# Nanobody mutations against a NUDIX domain-containing protein

Target, a NUDIX domain-containing protein from Planctomycetota: MWTLDHRVRVFVFQFVGPDPRYLLIRQKPRAEWPLGPVIGTVAINEHLDDTVYREVAAETGLRRAERVVDLSEPSKELFGELGLVEWPFAFHVAAGTDKPAEVKPGPMVGEWAWMNFEEAFQRVESRRDREALVRLQLRLAA

Starting nanobody (both chains are numbered sequentially, without an antibody scheme): EVQLVESGGGLVQAGGSLRLSCVASGITLNNGMNAWYRQPPGNERDWVATIVGSFILYADSVKGRFTVSRDNAKNTLYLQMNSLEPEDTATYYCWDYSSNIWGQGTLVTVSS

The predicted pose of the binder on its target:
């Protein structure tokens, strides 16, 4: 009998002038791991967008989005009797036009940085995260 | 100064093949992000394929039939289109992320 867990992977971004900047983070105990999006487990009976807001606020202190974008193409994996579905989202921070929004990292965040697309693409290592970033960038170009 | 010029479009029967080229001048494509889009007659521009360094991504409607590639020596982006269908009829555009420049497009017409 399979058990199915749901997670969100949230690419927090904002525009600084015309250019998108992406926020990547890393948890303290894993200093060797790559930077990545905000990741959170979907609680029982929680809507996906509520999970996005809750996890972004908890990890970054950012509470207000101009919009939350479903990046589509969730990943689905089976590990024996456990299934995992991860839902990619973008969180468009409502911020001033000439500087990045202030991040107030959660207690378990060890490193965070705002970076451009090229830097973010290099820093995420999984195909899943690279695909999500590319899809987000394509939507912003369109 | 900076230009992208598409070529290789034309009329082809369903099931046929075409190879599109996009030659860049004024910029170097190298390991950057480039994409192909298409605009069917009377419709919005649709994404087709993207290449970033060695990473390649395709729209579901073209997977297995189209192949994007880049020749750095010729500063050229390619789209190999096989098993063409009437639904592939569109003006095809190339795009460069770093310059945010589009080509003028090349028309592909697939007849039944």
């Amino acid at each position: 009998m399979w058990t199915l867990d749901h997670r969100v992977r949230v690419f927090v971004f904002q525009f600084v002038g015309p250019d998108p900047r992406y926020l990547l983070i890393r948890q303290k105990p894993r200093a060797e791991w790559p930077l990545g999006p905000v990741i959170g487990t979907v609680a029982i009976n929680e809507h996906l967008d509520d999970t996005v807001y809750r996890e972004v606020a908890a990890e970054t202190g950012l509470r207000r989005a101009e919009r939350v974008v479903d990046l589509s193409e969730p990943s689905k994996e089976l590990f024996g009797e456990l299934g995992l579905v991860e839902w990619p989202f973008a969180f468009h921070v409502a911020a001033g036009t000439d500087k990045p929004a202030e991040v107030k990292p959660g207690p378990m965040v060890g490193e965070w940085a705002w970076m451009n697309f090229e830097e973010a693409f290099q820093r995420v290592e999984s195909r899943r995260d690279r695909e999500a970033l590319v899809r987000l960038q394509l939507r912003l170009a369109a | 100064e900076v230009q992208l010029v598409e070529s290789g479009g034309g009329l082809v029967q369903a099931g046929g093949s075409l190879r599109l080229s996009c030659v860049a001048s004024g910029i170097t494509l190298n390991n950057g992000m480039n994409a192909w889009y298409r605009q069917p007659p009377g419709n919005e521009r649709d994404w087709v394929a993207t290449i970033v360094g060695s990473f390649i991504l395709y729209a579901d409607s073209v997977k297995g039939r189209f192949t994007v590639s880049r020749d750095n020596a010729k500063n050229t982006l390619y789209l190999q289109m096989n098993s063409l269908e009437p639904e592939d009829t569109a003006t095809y555009y190339c795009w460069d992320y770093s310059s945010n420049i589009w080509g003028q497009g090349t028309l592909v017409t697939v007849s039944s």

Every structure and binding outcome here is computed, not measured.

## L57F

Problem: The binder's CDR2 residue L57 rests against the target's helical E131 and R135. How does phenylalanine compare?

Solution: The modelled interface deteriorates sharply from the starting design, which is kept. No reliable binding pose emerges, perhaps because a rigid ring fits poorly here.

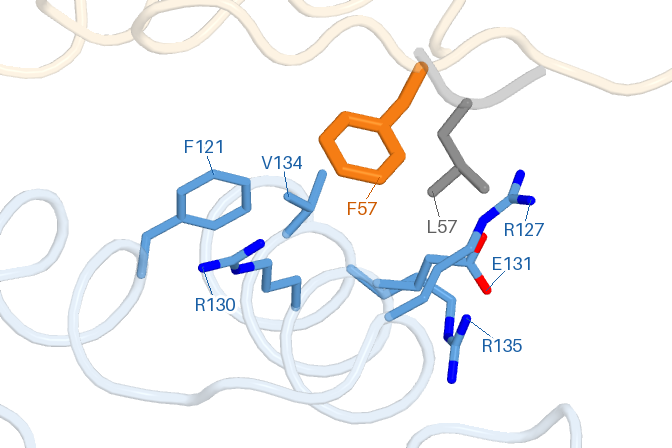
L57F near target E131 and R135, with the old side chain gray, the new one orange and target residues blue. Here and below, any dashes link polar atoms that lie close in one sampled model; the description keeps to bonds found in a majority of the models.

## F55W and W95F

Problem: The binder's F55 (CDR2) lies against target F121, R127, R130, E131 and V134, while its W95 (CDR3) meets A141. What if they trade ring types?

Solution: The variant is predicted to bind far more weakly and is dropped. Its placement is uncertain, and either mutation could be responsible.

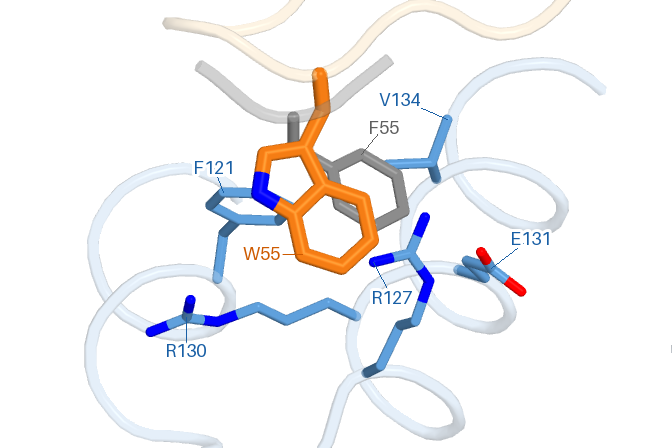
F55W with target F121, R130 and V134.

## W95F

Problem: What does shrinking the binder's W95, beside target A141, do by itself?

Solution: The mutation is computed to be unfavorable. F95 makes no lasting contact, and the binder's Y97 gains target A141 but loses F117. The smaller ring probably lacks the reach.

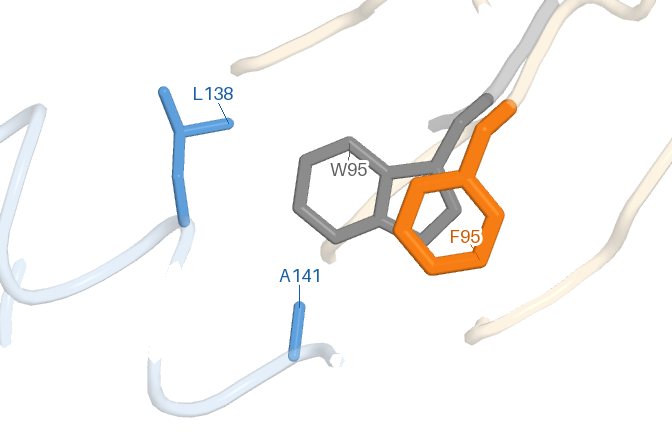
W95F with target L138 and A141.

## W95L

Problem: Can aliphatic leucine take over W95's contact with target A141?

Solution: A weaker binder is expected, so W95 stays. L95 loses the contact, and Y97 again trades target F117 for A141. Hydrophobicity without tryptophan's size seems insufficient.

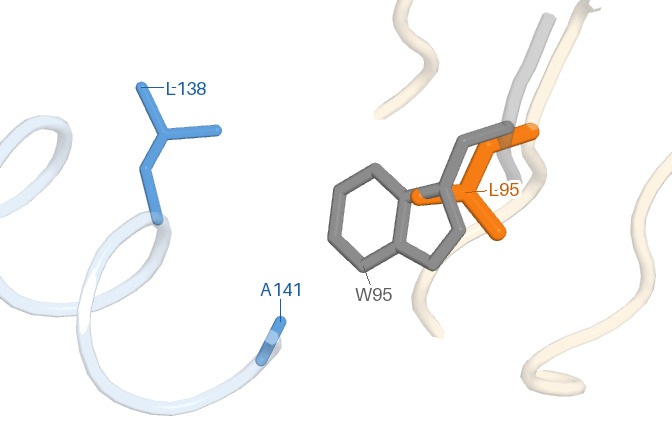
W95L with target L138 and A141.

## L57G

Problem: What follows from removing the binder's L57 side chain, which touches target E131 and R135?

Solution: The mutation is predicted to be strongly deleterious, leaving no dependable pose. Glycine probably sacrifices packing and loosens the backbone.

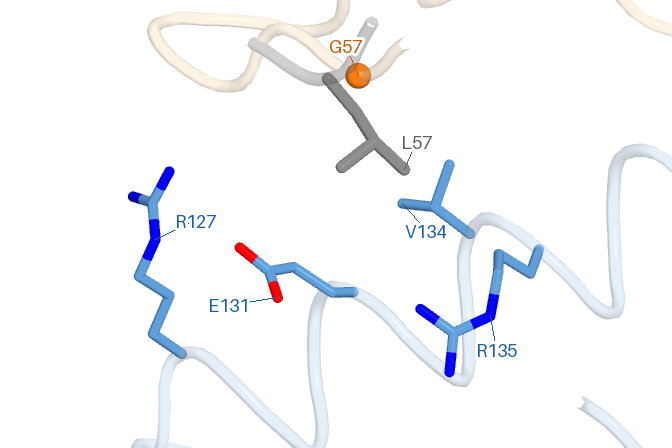
L57G with target E131, V134 and R135.

## F55W and I56W

Problem: In CDR2, F55 covers the target patch around F121 and V134, and I56 forms a backbone hydrogen bond with target R127. How do two tryptophans fare?

Solution: This pair is computed to be highly unfavorable. No clear pose is found. Crowding is plausible, though neither mutation is isolated.

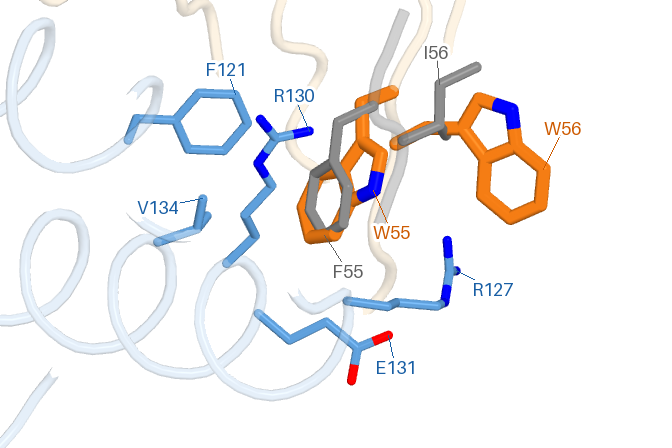
F55W and I56W with target F121, R127 and V134.

## L57K and Y97H

Problem: The binder's L57 meets target E131 and R135, and its Y97 (CDR3) meets F117 and Q137. What do lysine and histidine bring?

Solution: Much weaker binding is predicted, with no trustworthy pose. Position 57 has already proved sensitive, so this says little about histidine at 97.

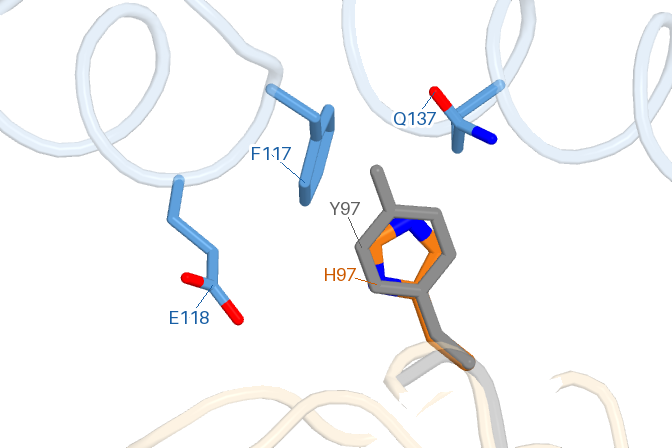
Y97H, overlaid on the earlier design's pose, with target F117, E118 and Q137.

## L57Y and Y97Q

Problem: With L57 on target E131 and R135, and Y97 on F117 and Q137, what happens when they become tyrosine and glutamine?

Solution: The modelled interface deteriorates greatly, and the starting design stands. The pose is unresolved. Y57 may share phenylalanine's difficulty, but Q97 could also contribute.

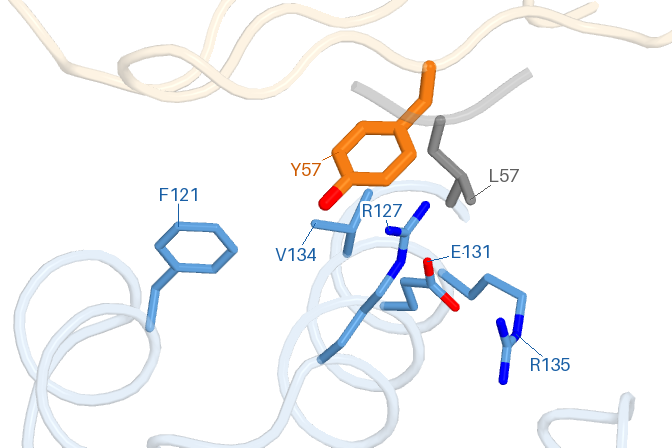
L57Y with target E131, V134 and R135.

## I56T and N100K

Problem: The binder's I56 bonds through the backbone to target R127, while N100 (CDR3) has no regular contact. What do threonine and lysine change?

Solution: This variant is predicted to bind more tightly and becomes the best design so far, so both mutations carry forward. T56 keeps the hydrogen bond, K100 grazes the target's strand residue D19, and L57 adds target V134. Charge attraction or better CDR2 seating may help, but the credit cannot be divided.

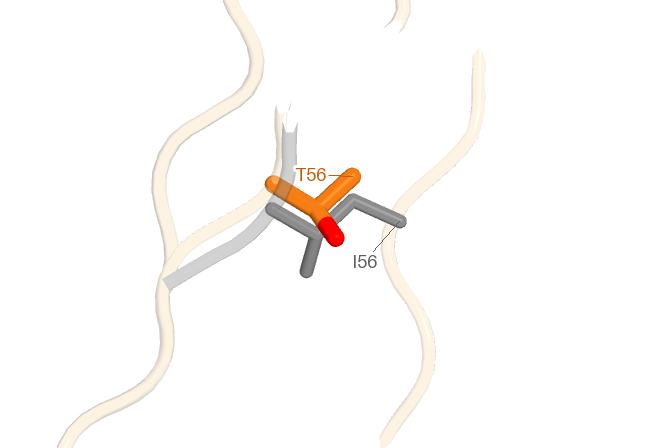
I56T, with no target residue close enough to be drawn.

## F55N and L57F

Problem: The binder's F55 and L57 now share target E131 and V134. How do asparagine at 55 and phenylalanine at 57 perform?

Solution: Against the best design so far, a much weaker binder is expected. No credible pose appears. L57F was damaging alone, so asparagine's part is unknown.

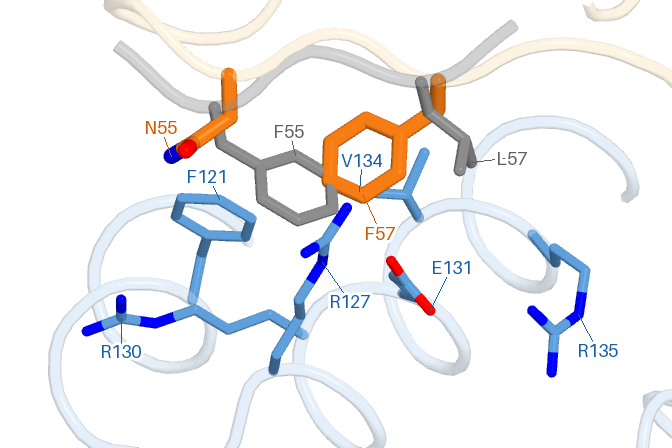
F55N and L57F with target F121, E131 and V134.

## G32S

Problem: The binder's G32 (CDR1) has no persistent target contact. Does serine matter?

Solution: The mutation is predicted to be neutral and is not kept. S32 also stays off the target, which probably explains the indifference.

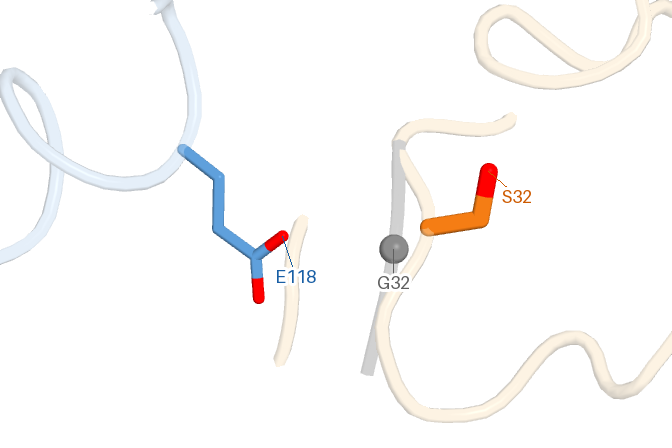
G32S with target E118.

## L57M

Problem: How does methionine compare with the binder's L57 against target E131, V134 and R135?

Solution: The modelled interface is essentially unchanged, and leucine stays. M57 keeps the same partners. This site seems to suit a medium-sized aliphatic chain, which can lie along the nonpolar stems of the charged residues.

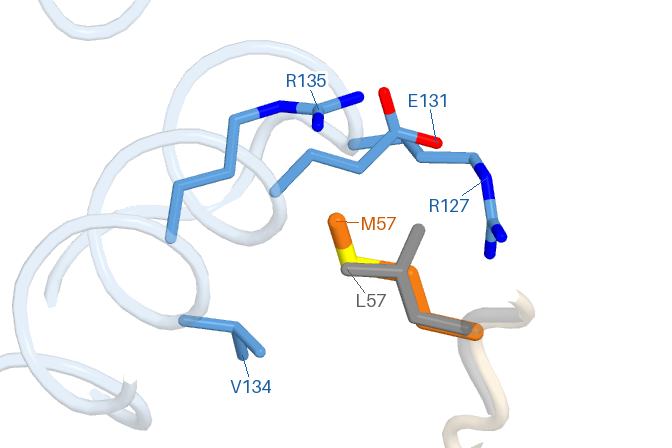
L57M with target E131, V134 and R135.

## F55H

Problem: The binder's F55 spans target F121, R127, R130, E131 and V134. Can histidine substitute?

Solution: The change is computed to be severely unfavorable, with no settled pose. A smaller, polar ring probably covers F121 and V134 poorly.

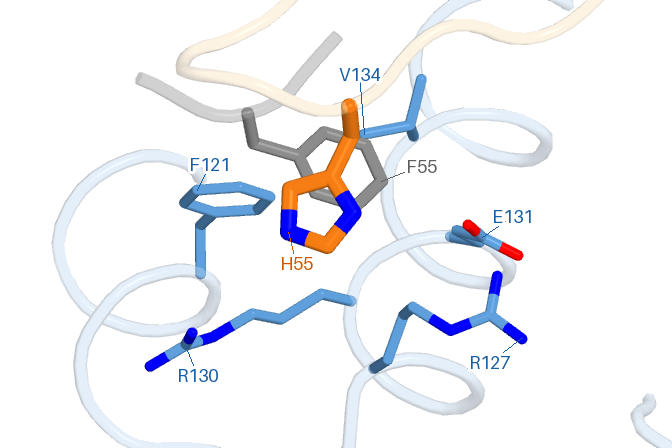
F55H with target F121, R130 and V134.

## M33F

Problem: The binder's M33 (CDR1) sits against the target's helical F117, Q137 and L138. What does an aromatic ring do?

Solution: Binding is predicted to be about the same, so M33 remains. F33 touches the same residues, suggesting that either hydrophobic shape serves.

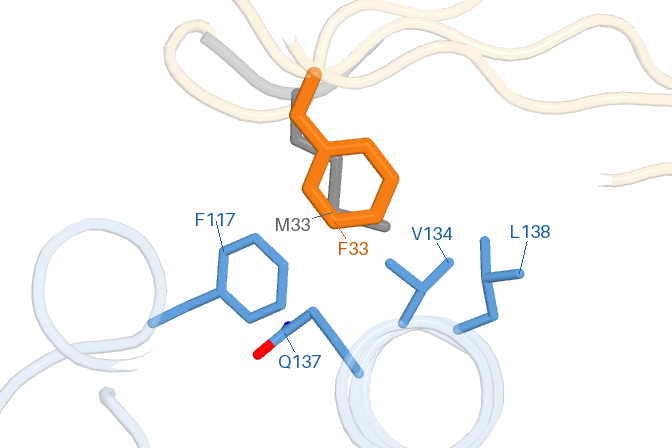
M33F with target F117, Q137 and L138.

## T50V and F55R

Problem: In CDR2, T50 touches target V134, and F55 covers the patch from F121 to V134. What do valine and arginine do?

Solution: The pair is predicted to be deleterious and is discarded. V50 adds target L138, while framework Y37 gains contacts with L138 and A142, including a hydrogen bond to L138's backbone. However, R55 loses phenylalanine's packing and sits near the positive R130, and T56's bond to R127 disappears. These losses probably outweigh the gains, though neither mutation is tested alone.

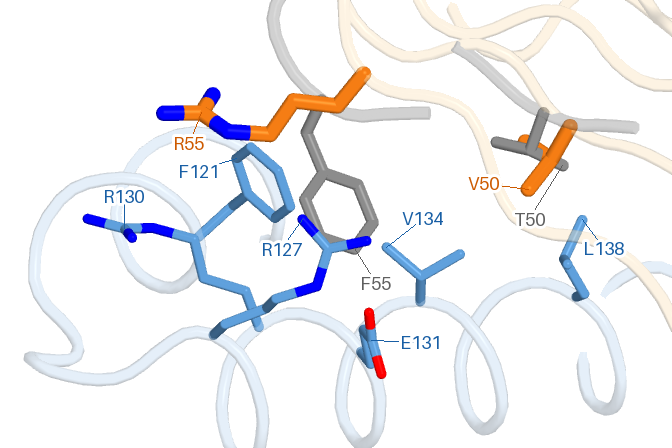
T50V and F55R with target R130, V134 and L138.

## F55P and L57V

Problem: The binder's F55 and L57 both lean on the target helix at E131 and V134. How do proline and valine fare?

Solution: The variant is expected to be a far weaker binder, and its position is indeterminate. Both side chains shrink and proline constrains the backbone, any of which could disrupt CDR2.

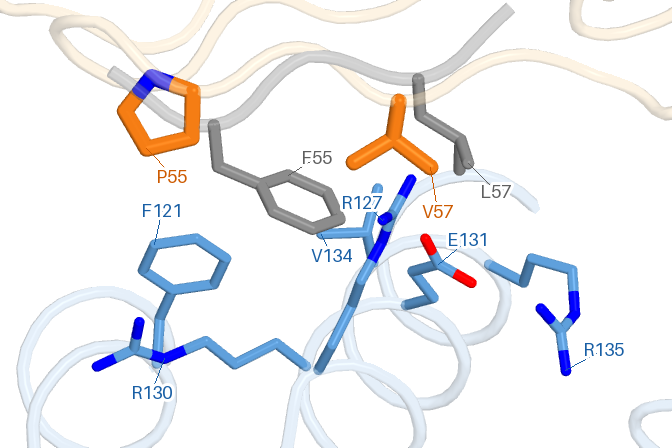
F55P and L57V with target E131, V134 and R135.

## Y97K

Problem: The binder's Y97 rests on target F117 and Q137. What does lysine do there?

Solution: The modelled interface improves, and this variant becomes the best design so far. K97 retains both partners and adds a salt bridge to the target's helical E118. Its hydrocarbon stem apparently replaces the ring's packing while its charged tip reaches the acid.

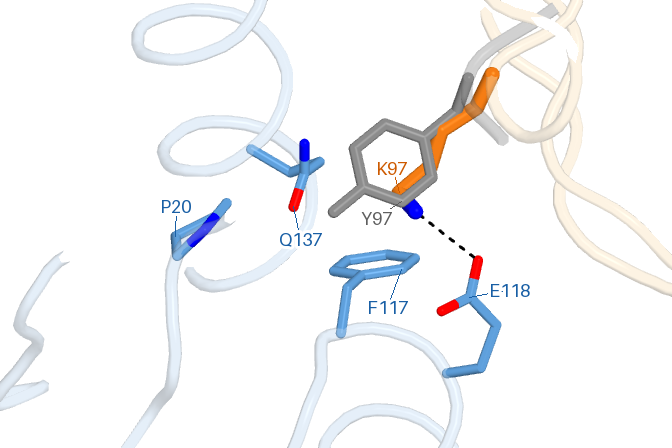
Y97K with target F117, E118 and Q137.

## F55L and L57Y

Problem: The binder's F55 meets the target patch around F121, and L57 meets E131, V134 and R135. What if 55 becomes aliphatic and 57 aromatic?

Solution: The combination is computed to be very unfavorable and is dropped. No convincing pose results. This fits the earlier trouble with rings at 57, although F55L may contribute.

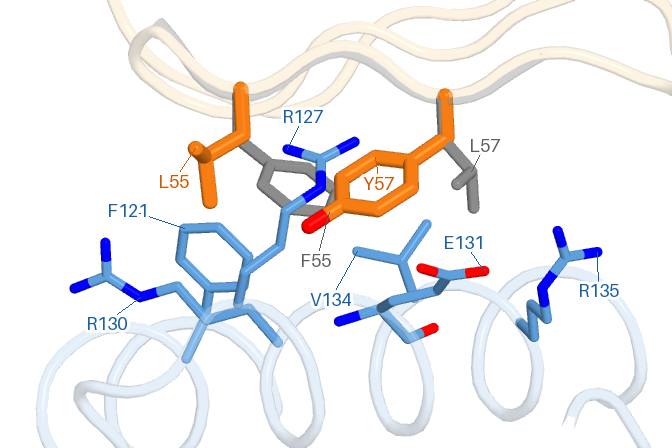
F55L and L57Y, overlaid on the earlier design's pose, with target F121, V134 and R135.

## The resulting design

The best design overall carries I56T, N100K and Y97K: EVQLVESGGGLVQAGGSLRLSCVASGITLNNGMNAWYRQPPGNERDWVATIVGSFTLYADSVKGRFTVSRDNAKNTLYLQMNSLEPEDTATYYCWDKSSKIWGQGTLVTVSS

It is predicted to bind far more tightly than the start, with a confidently modelled interface in which K100 now forms a salt bridge with target D19.

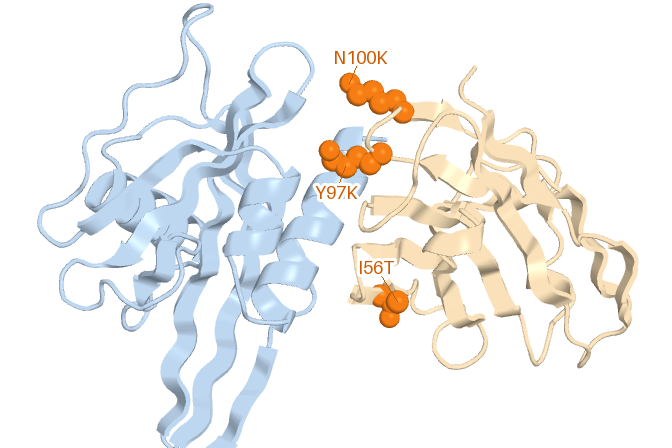
The whole complex, with the target pale blue, the binder pale orange and the mutated side chains as orange spheres.

## What this target wants

The predictions favor hydrophobic coverage of the target's helices, with positive charges toward nearby acids. In the binder's CDR2, they favor phenylalanine at 55, over target F121 and V134, and leucine or methionine at 57, along E131, V134 and R135. The backbone bond from 56 to R127 holds with isoleucine or threonine.

Binder position 33 accepts methionine or phenylalanine, while 95 appears to need tryptophan to reach target A141. Lysine is favored at 97, facing E118. Lysine at 100 pairs with D19, though its benefit is not separated from I56T. The binder's W47, T50 and V52 complete the packing on target L138, V134 and F121, respectively.

The predictions argue against replacing F55, putting glycine or a ring at 57, or shrinking W95. Positive charge at 55, near target R130, also looks unfavorable.